User: The target is a NIPSNAP protein from Bacillaceae: MSQPVQVFMEYKIKEDKVGHYEEAMPAILRKLEEYEASQIHWYGAADQQRLYVEMYTVPTMAHYHEIKNLRREATNPFFGKLAHYIDGGLEKLHCWAFIQRL

The starting nanobody, numbered sequentially along its chain, is: QVQLVETGGGLVQPGGSLRLSCTASGFTPNSLFMYWVRQAPGKGLEWLSEINLRKGTTSYADSVKGRFTISRDNAKNTLYLQMNSLQPDDTAVYFCAKTGPSPYDPDKYYTYWGQGTQVTVSS

The two are predicted to dock like this:
Amino acid sequence: MSQPVQVFMEYKIKEDKVGHYEEAMPAILRKLEEYEASQIHWYGAADQQRLYVEMYTVPTMAHYHEIKNLRREATNPFFGKLAHYIDGGLEKLHCWAFIQRL
Amino acid sequence: QVQLVETGGGLVQPGGSLRLSCTASGFTPNSLFMYWVRQAPGKGLEWLSEINLRKGTTSYADSVKGRFTISRDNAKNTLYLQMNSLQPDDTAVYFCAKTGPSPYDPDKYYTYWGQGTQVTVSS
């Protein structure tokens, strides 16, 4: 049986794109639910300007890999918009997958 | 190599219907999601529909909602797009797509695209 996977996605937003980014994010977060993401949280770093983190749970590592691939598709109508906002582009959308230990 | 092949395109009159099919050759990885995407002349890609192959849930772009239906035949491993009430604005090359692991690295995932099939809606 596969274990649930805790996903982190971290990136920095270009200085002049913060407003556009924050306007786009609610739809992006709702779209993640269609890929079976749950417990979705979106944070700005408290002590670092324009650093953002997304956290959510998915059922399997395959879900993580497919979402990660879609997050890097510049032509995706929801996720690809971030290519214009992320400092350094979609390659700087850093992704980690964790399994709960206890 | 992984290759997706779309069939079922062609010339149809306004108001007509077509069913596109997408079959895979040469690849074995399971996908969780499959998609239909189109590109009209002189325009960018428009993602039309997706299916969660695990749960069977579907979603659609507003431009096609109510007219197009994505489905899959598990026995034939074939993805379909039923297109009804076609209009000239639906003229485009239609692609199917799926995500899955690389044959070279199972932890790297790609979006695999078909060659596309032309749909022309014209009187």

Expert: All structures and binding effects here are predictions from modelled interfaces, not measurements.

User: The first trial changes the binder's phenylalanine 33 to asparagine, tyrosine 109 to tryptophan and threonine 111 to tryptophan. If built, would it be expected to beat the start?

Expert: Most likely, yes, and it becomes the working design. In CDR1, Asn33 keeps the packing against target Tyr35 and Glu66 and adds a hydrogen bond to Glu66. In CDR3, Tyr109 lies against target His65, Glu66 and Asn69, whereas Trp109 covers Ala62 and His65 and bonds to Asn69 through its own backbone. Trp111 replaces threonine's hydrogen bond to target Asn69 with one to that residue's backbone, and rests on Asn69 and Leu70. The larger rings plausibly bury more of this helix, though no single change can take the credit.

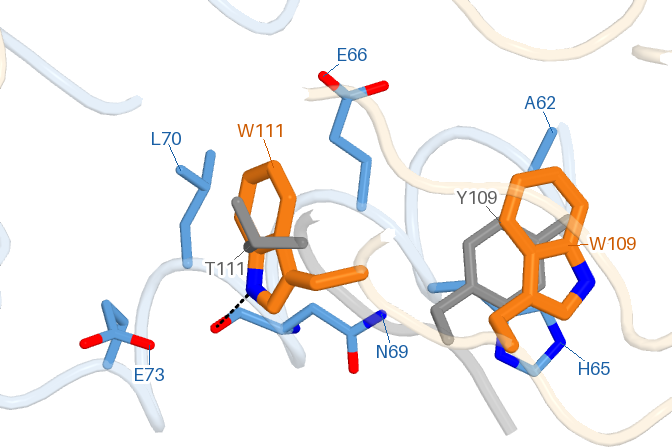
Tyrosine 109 to tryptophan and threonine 111 to tryptophan near target His65, Asn69 and Leu70, with old side chains gray, new ones orange and target residues blue. Here and below, any dashes link polar atoms that lie close in one sampled model; the text goes by what most predictions agree on, which may be fewer bonds.

User: Is changing the binder's tyrosine 35 to asparagine an improvement?

Expert: No, it's a large predicted step backward. This CDR1 tyrosine hydrogen-bonds to target Glu66 and leans on Leu70, and with asparagine the binder cannot be placed reliably. The shorter side chain probably cannot span both partners.

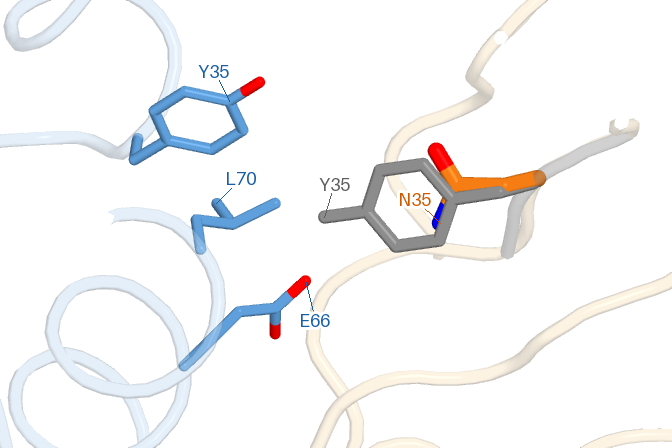
Binder tyrosine 35 to asparagine, overlaid on the earlier pose, near target Tyr35, Glu66 and Leu70.

User: Tighter or looser predicted binding after asparagine 33 to histidine, arginine 54 to tyrosine and tryptophan 109 to asparagine?

Expert: Much looser, by prediction, with no convincing bound arrangement. The changes remove Asn33's amide at target Glu66, the CDR2 salt bridge from Arg54 to target Glu36, and the ring covering target Ala62 and His65. Any of these losses could be responsible.

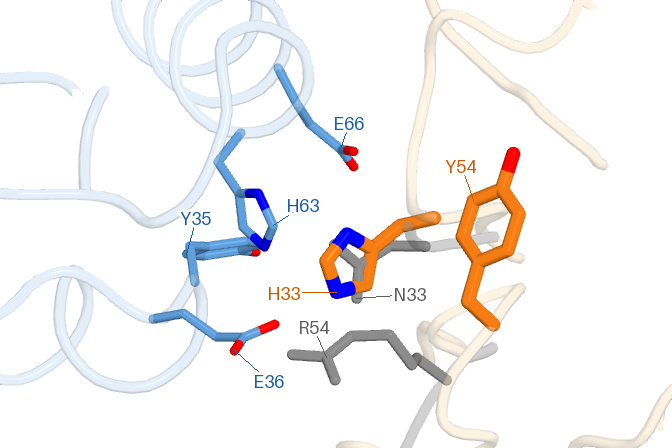
Asparagine 33 to histidine and arginine 54 to tyrosine, near target Tyr35, Glu36 and Glu66.

User: Do asparagine 30 to glycine, leucine 32 to proline and threonine 99 to leucine compromise binding?

Expert: Yes, the prediction is a severe loss. In CDR1, position 30 only grazes target Ala62 either way, while Pro32 gives up leucine's backbone hydrogen bond to target Glu66 but touches Ala62, His63 and Glu66. In CDR3, Leu99 extends beyond target Asn69 to His65 and Glu66, and binder Trp109 and Trp111 lose their hydrogen bonds to Asn69. The bulkier leucine may crowd them, but the trial doesn't isolate that.

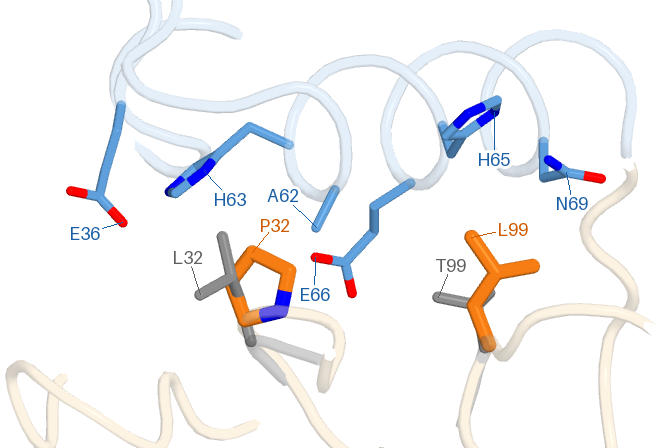
Leucine 32 to proline and threonine 99 to leucine, near target Ala62, Glu66 and Asn69.

User: With just threonine 99 to valine, would you expect a stronger or weaker binder?

Expert: Stronger, as modelled, so Val99 joins the working design. It keeps threonine's contact with target Asn69 and adds Glu66, while binder Trp109 trades its backbone bond to Asn69 for a hydrogen bond to His65. Valine has threonine's shape with a methyl replacing the hydroxyl, which suggests this spot suits a compact, nonpolar side chain.

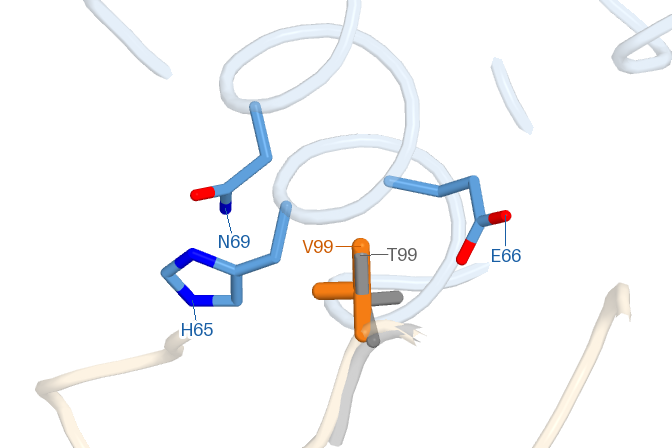
Threonine 99 to valine, near target His65, Glu66 and Asn69.

User: Assuming a variant with tyrosine 110 to glutamine were built, would it beat the working design?

Expert: Probably not; they're predicted to be even, so tyrosine stays. Either side chain at this CDR3 position only brushes target Asn69, which may be why losing the ring matters little.

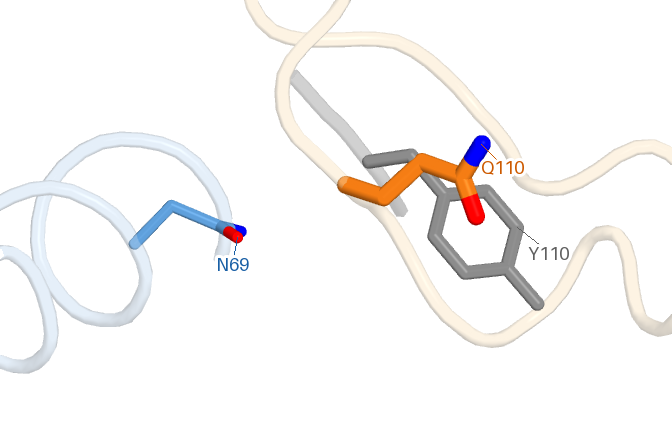
Tyrosine 110 to glutamine, beside target Asn69.

User: Is combining proline 29 to serine, asparagine 30 to glycine and tyrosine 110 to glutamine an improvement?

Expert: No, predicted binding is on par, and the working design stands. Position 29 in CDR1 has no lasting contact before or after, while positions 30 and 110 still just skim target Ala62 and Asn69, respectively. All three seem peripheral.

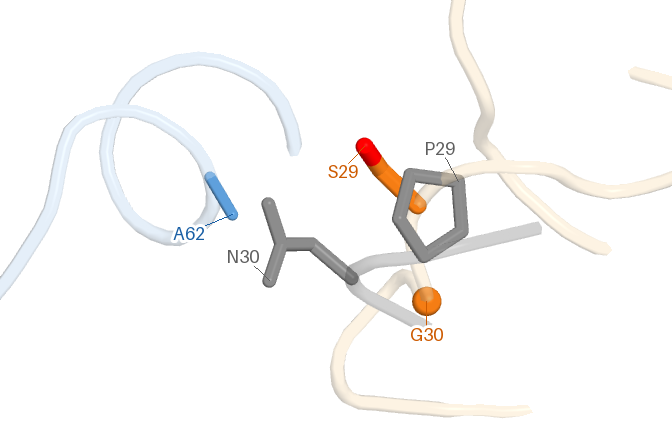
Asparagine 30 to glycine and proline 29 to serine, with target Ala62.

User: Tighter or looser predicted binding after leucine 32 to proline, lysine 108 to aspartate and tyrosine 110 to glutamine?

Expert: Tighter, by prediction, and all three changes carry forward. Pro32 sits against target Ala62, His63 and Glu66, as leucine does. Position 108 in CDR3 makes no consistent contact with either charge, and Gln110 stays at the fringe. Elsewhere, binder Tyr35 gains packing against target Tyr35, binder Asn52 bonds to target Glu36, and Trp109 recovers its backbone bond to target Asn69. Proline may stiffen CDR1 in a helpful shape, though this trial alone cannot separate the changes.

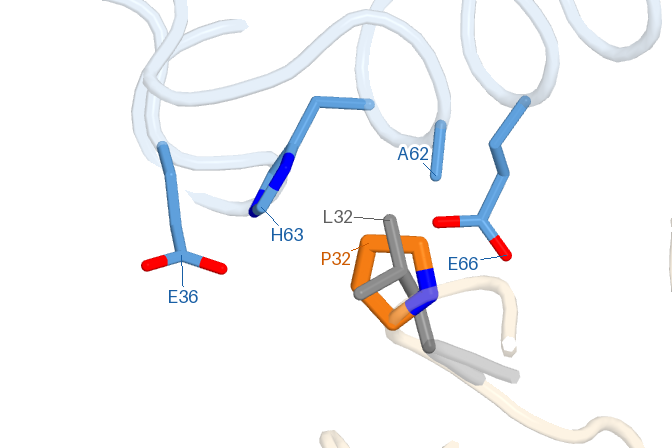
Leucine 32 to proline, near target Ala62, His63 and Glu66.

User: Do proline 32 to leucine, valine 99 to proline and glutamine 110 to isoleucine compromise binding?

Expert: Yes, predicted binding falls sharply. Leu32 loses target His63, Pro99 loses target Asn69, and Ile110 remains marginal. Binder Tyr35 also stops packing against target Tyr35 and Glu66. Proline restricts the backbone and lacks an amide hydrogen, so it might distort the base of CDR3, but its share of the loss is uncertain.

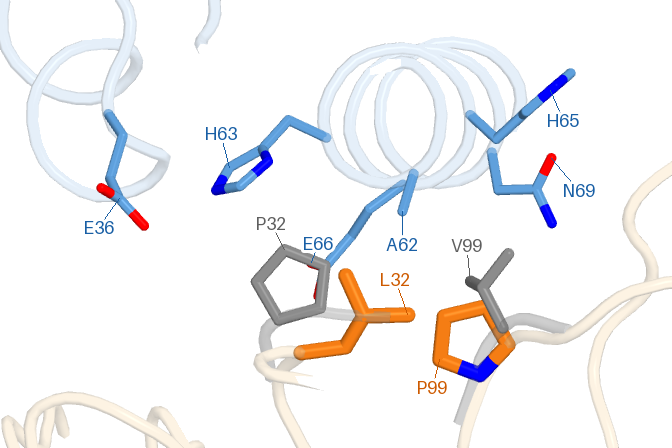
Proline 32 to leucine and valine 99 to proline, near target His63, Glu66 and Asn69.

User: Would you expect tryptophan 109 to tyrosine to give a stronger or weaker binder?

Expert: Weaker, as computed. Tyr109 still rests on target His65 and keeps the backbone bond to Asn69, but loses the Ala62 contact and the hydrogen bond to His65. Tryptophan's broader ring system appears to fit this stretch of helix better.

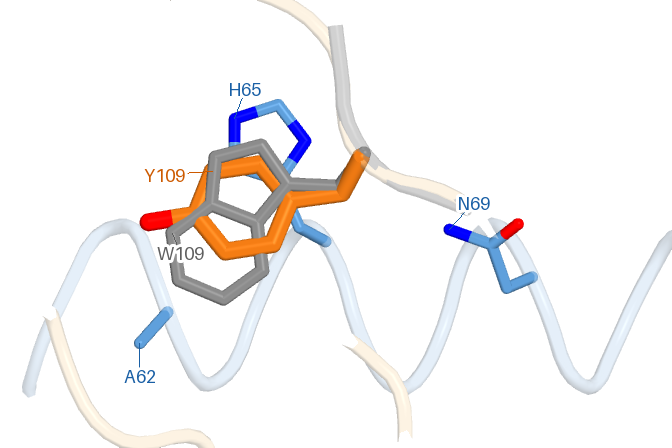
Tryptophan 109 to tyrosine, near target Ala62, His65 and Asn69.

User: If built, would a variant with proline 29 to serine, tyrosine 104 to aspartate and glutamine 110 to phenylalanine beat the working design?

Expert: Probably not; it's predicted to fall short. Position 29 and CDR3 position 104 make no lasting contact in either version, and Phe110 hardly reaches target Asn69. Packing is lost between binder Tyr35 and target Tyr35, and between binder Lys55 and target Glu36, but the changed residues' own contacts don't explain the decline.

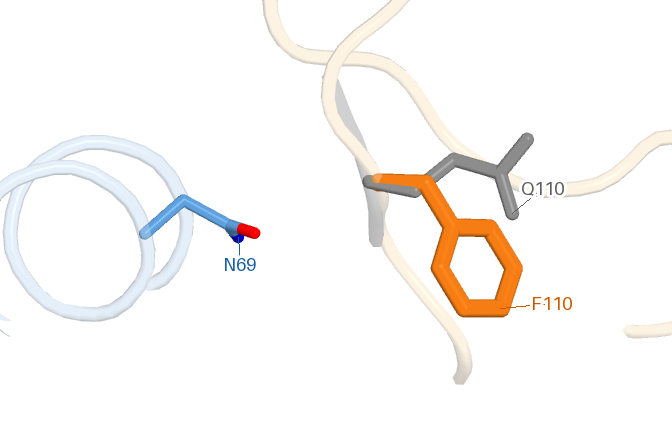
Glutamine 110 to phenylalanine, beside target Asn69.

User: Is proline 32 to leucine, on its own, an improvement?

Expert: No, it's a predicted step backward. Leu32 keeps target His63 and Glu66 but loses Ala62. Binder Asn33 also loses its backbone bond to Glu66, binder Tyr35 its packing with target Tyr35, and binder Glu50 its salt bridge to target Lys31. This isolates a benefit of proline in the working design, perhaps from holding neighboring residues in place.

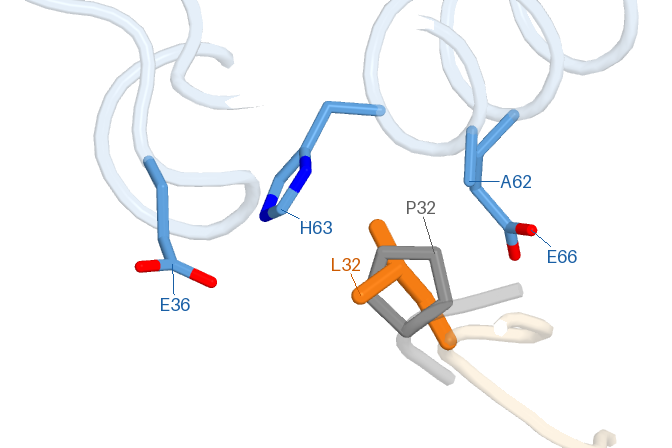
Proline 32 to leucine, near target Ala62, His63 and Glu66.

User: Tighter or looser predicted binding after proline 32 to lysine, asparagine 33 to arginine and lysine 55 to asparagine?

Expert: Far looser in the prediction, and no dependable complex emerges. Long, positive side chains replace compact ones at target Ala62, His63 and Glu66, and CDR2 gives up Lys55's salt bridge to target Glu36. Their bulk may outweigh any attraction to Glu66, or the missing bridge may matter more.

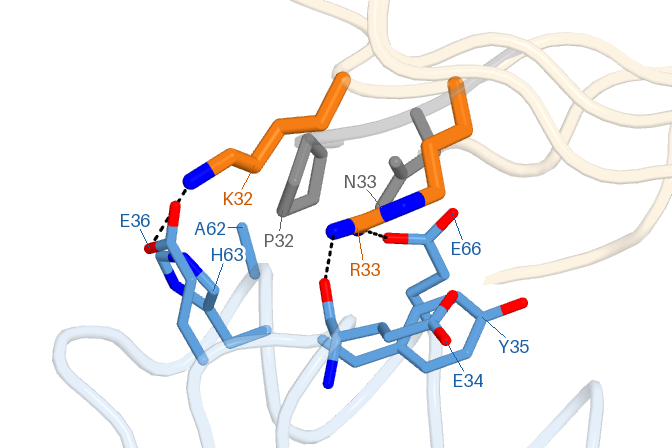
Proline 32 to lysine and asparagine 33 to arginine, near target Tyr35, His63 and Glu66.

User: Does tryptophan 109 to isoleucine compromise binding?

Expert: Yes, the predicted loss is large, and the binder's placement becomes uncertain. Branched isoleucine offers neither a flat ring for target Ala62 and His65 nor a side-chain hydrogen bond. Given the milder loss with tyrosine, an aromatic face seems important here.

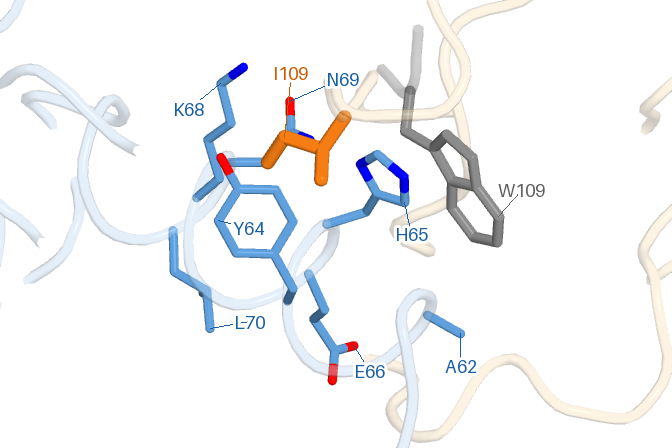
Tryptophan 109 to isoleucine, overlaid on the earlier pose, near target Ala62, His65 and Asn69.

User: With proline 32 to leucine, asparagine 33 to phenylalanine and aspartate 108 to lysine, would you expect a stronger or weaker binder?

Expert: Neither; predicted binding is comparable, so the working design stays. Leu32 loses target Glu66, Phe33 forgoes the hydrogen bonds to Glu66 but lies against both it and target Tyr35, and Lys108 has no stable contact. Since leucine alone is unfavorable, another change apparently compensates, possibly through phenylalanine's extra packing.

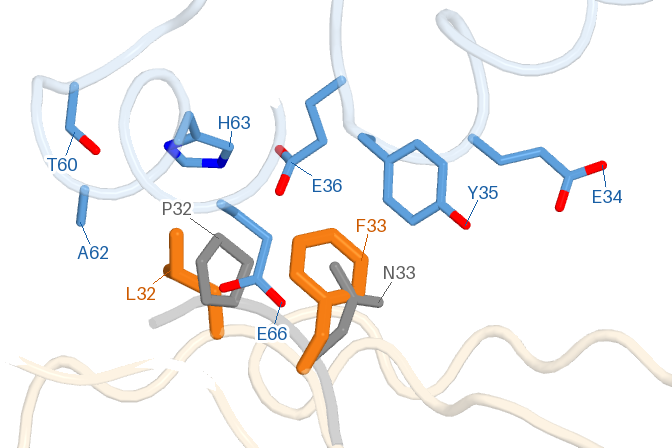
Proline 32 to leucine and asparagine 33 to phenylalanine, near target Tyr35, Ala62, His63 and Glu66.

User: If built, would a variant with proline 32 to glutamate, asparagine 33 to methionine and glutamate 50 to phenylalanine beat the working design?

Expert: Probably not; it's predicted to fall far short, with no trustworthy docked position. Phenylalanine cannot reproduce the CDR2 glutamate's salt bridge to target Lys31 or hydrogen bond to target Tyr35. Met33 lacks asparagine's amide, and Glu32 may repel target Glu66. These effects can't be told apart.

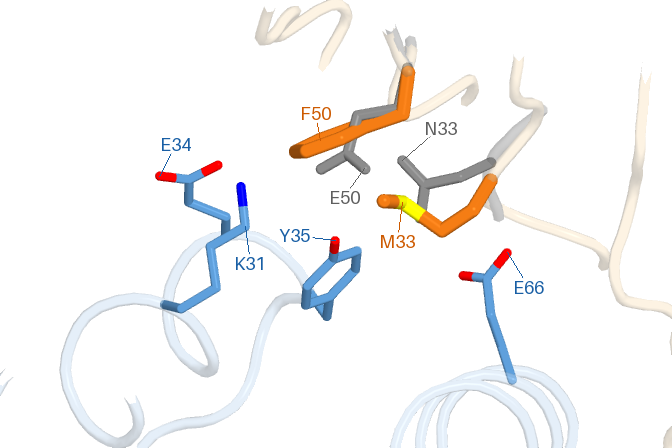
Glutamate 50 to phenylalanine and asparagine 33 to methionine, overlaid on the earlier pose, near target Lys31, Tyr35 and Glu66.

User: Which design comes out best overall?

Expert: The one carrying Pro32, Asn33, Val99, Asp108, Trp109, Gln110 and Trp111. Its interface is confidently modelled, and it is predicted to bind far better than the start: QVQLVETGGGLVQPGGSLRLSCTASGFTPNSPNMYWVRQAPGKGLEWLSEINLRKGTTSYADSVKGRFTISRDNAKNTLYLQMNSLQPDDTAVYFCAKVGPSPYDPDDWQWYWGQGTQVTVSS

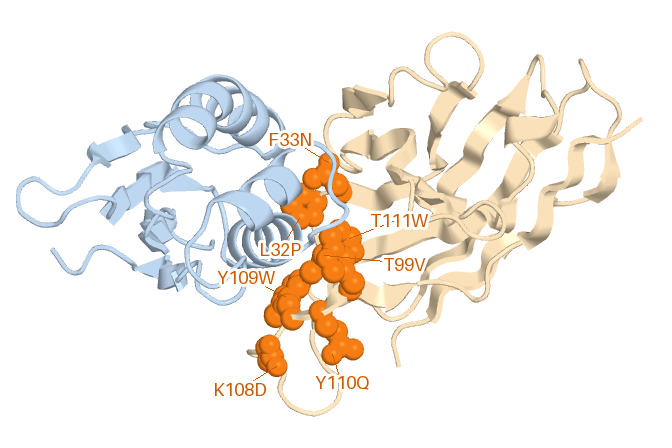
The final complex, with the target pale blue, the binder pale orange and side chains that differ from the start as orange spheres.

User: What does this target want from a binder?

Expert: The predictions favor close coverage of the target helix from Ala62 to Leu70. On the binder, that means rigid proline at 32, tyrosine at 35 reaching target Glu66 and Leu70, compact valine at 99, and a broad aromatic at 109, preferably tryptophan. Single changes support each of these.

The evidence is less direct for Trp111 over target Asn69 and Leu70, and for position 33, where hydrogen-bonding asparagine and packing phenylalanine both appear acceptable. The favored design also keeps polar CDR2 partners, with Glu50 facing target Lys31 and Tyr35, and Asn52 and Lys55 facing target Glu36. Framework Leu45 and Trp47 cover the target loop around Thr75.

Binder positions 29, 30, 108 and 110 offer little direct contact. The predictions argue against shrinking Tyr35 or Trp109 and, more tentatively, against leucine or proline at 99, charged side chains at 32 and 33, and a nonpolar ring at 50.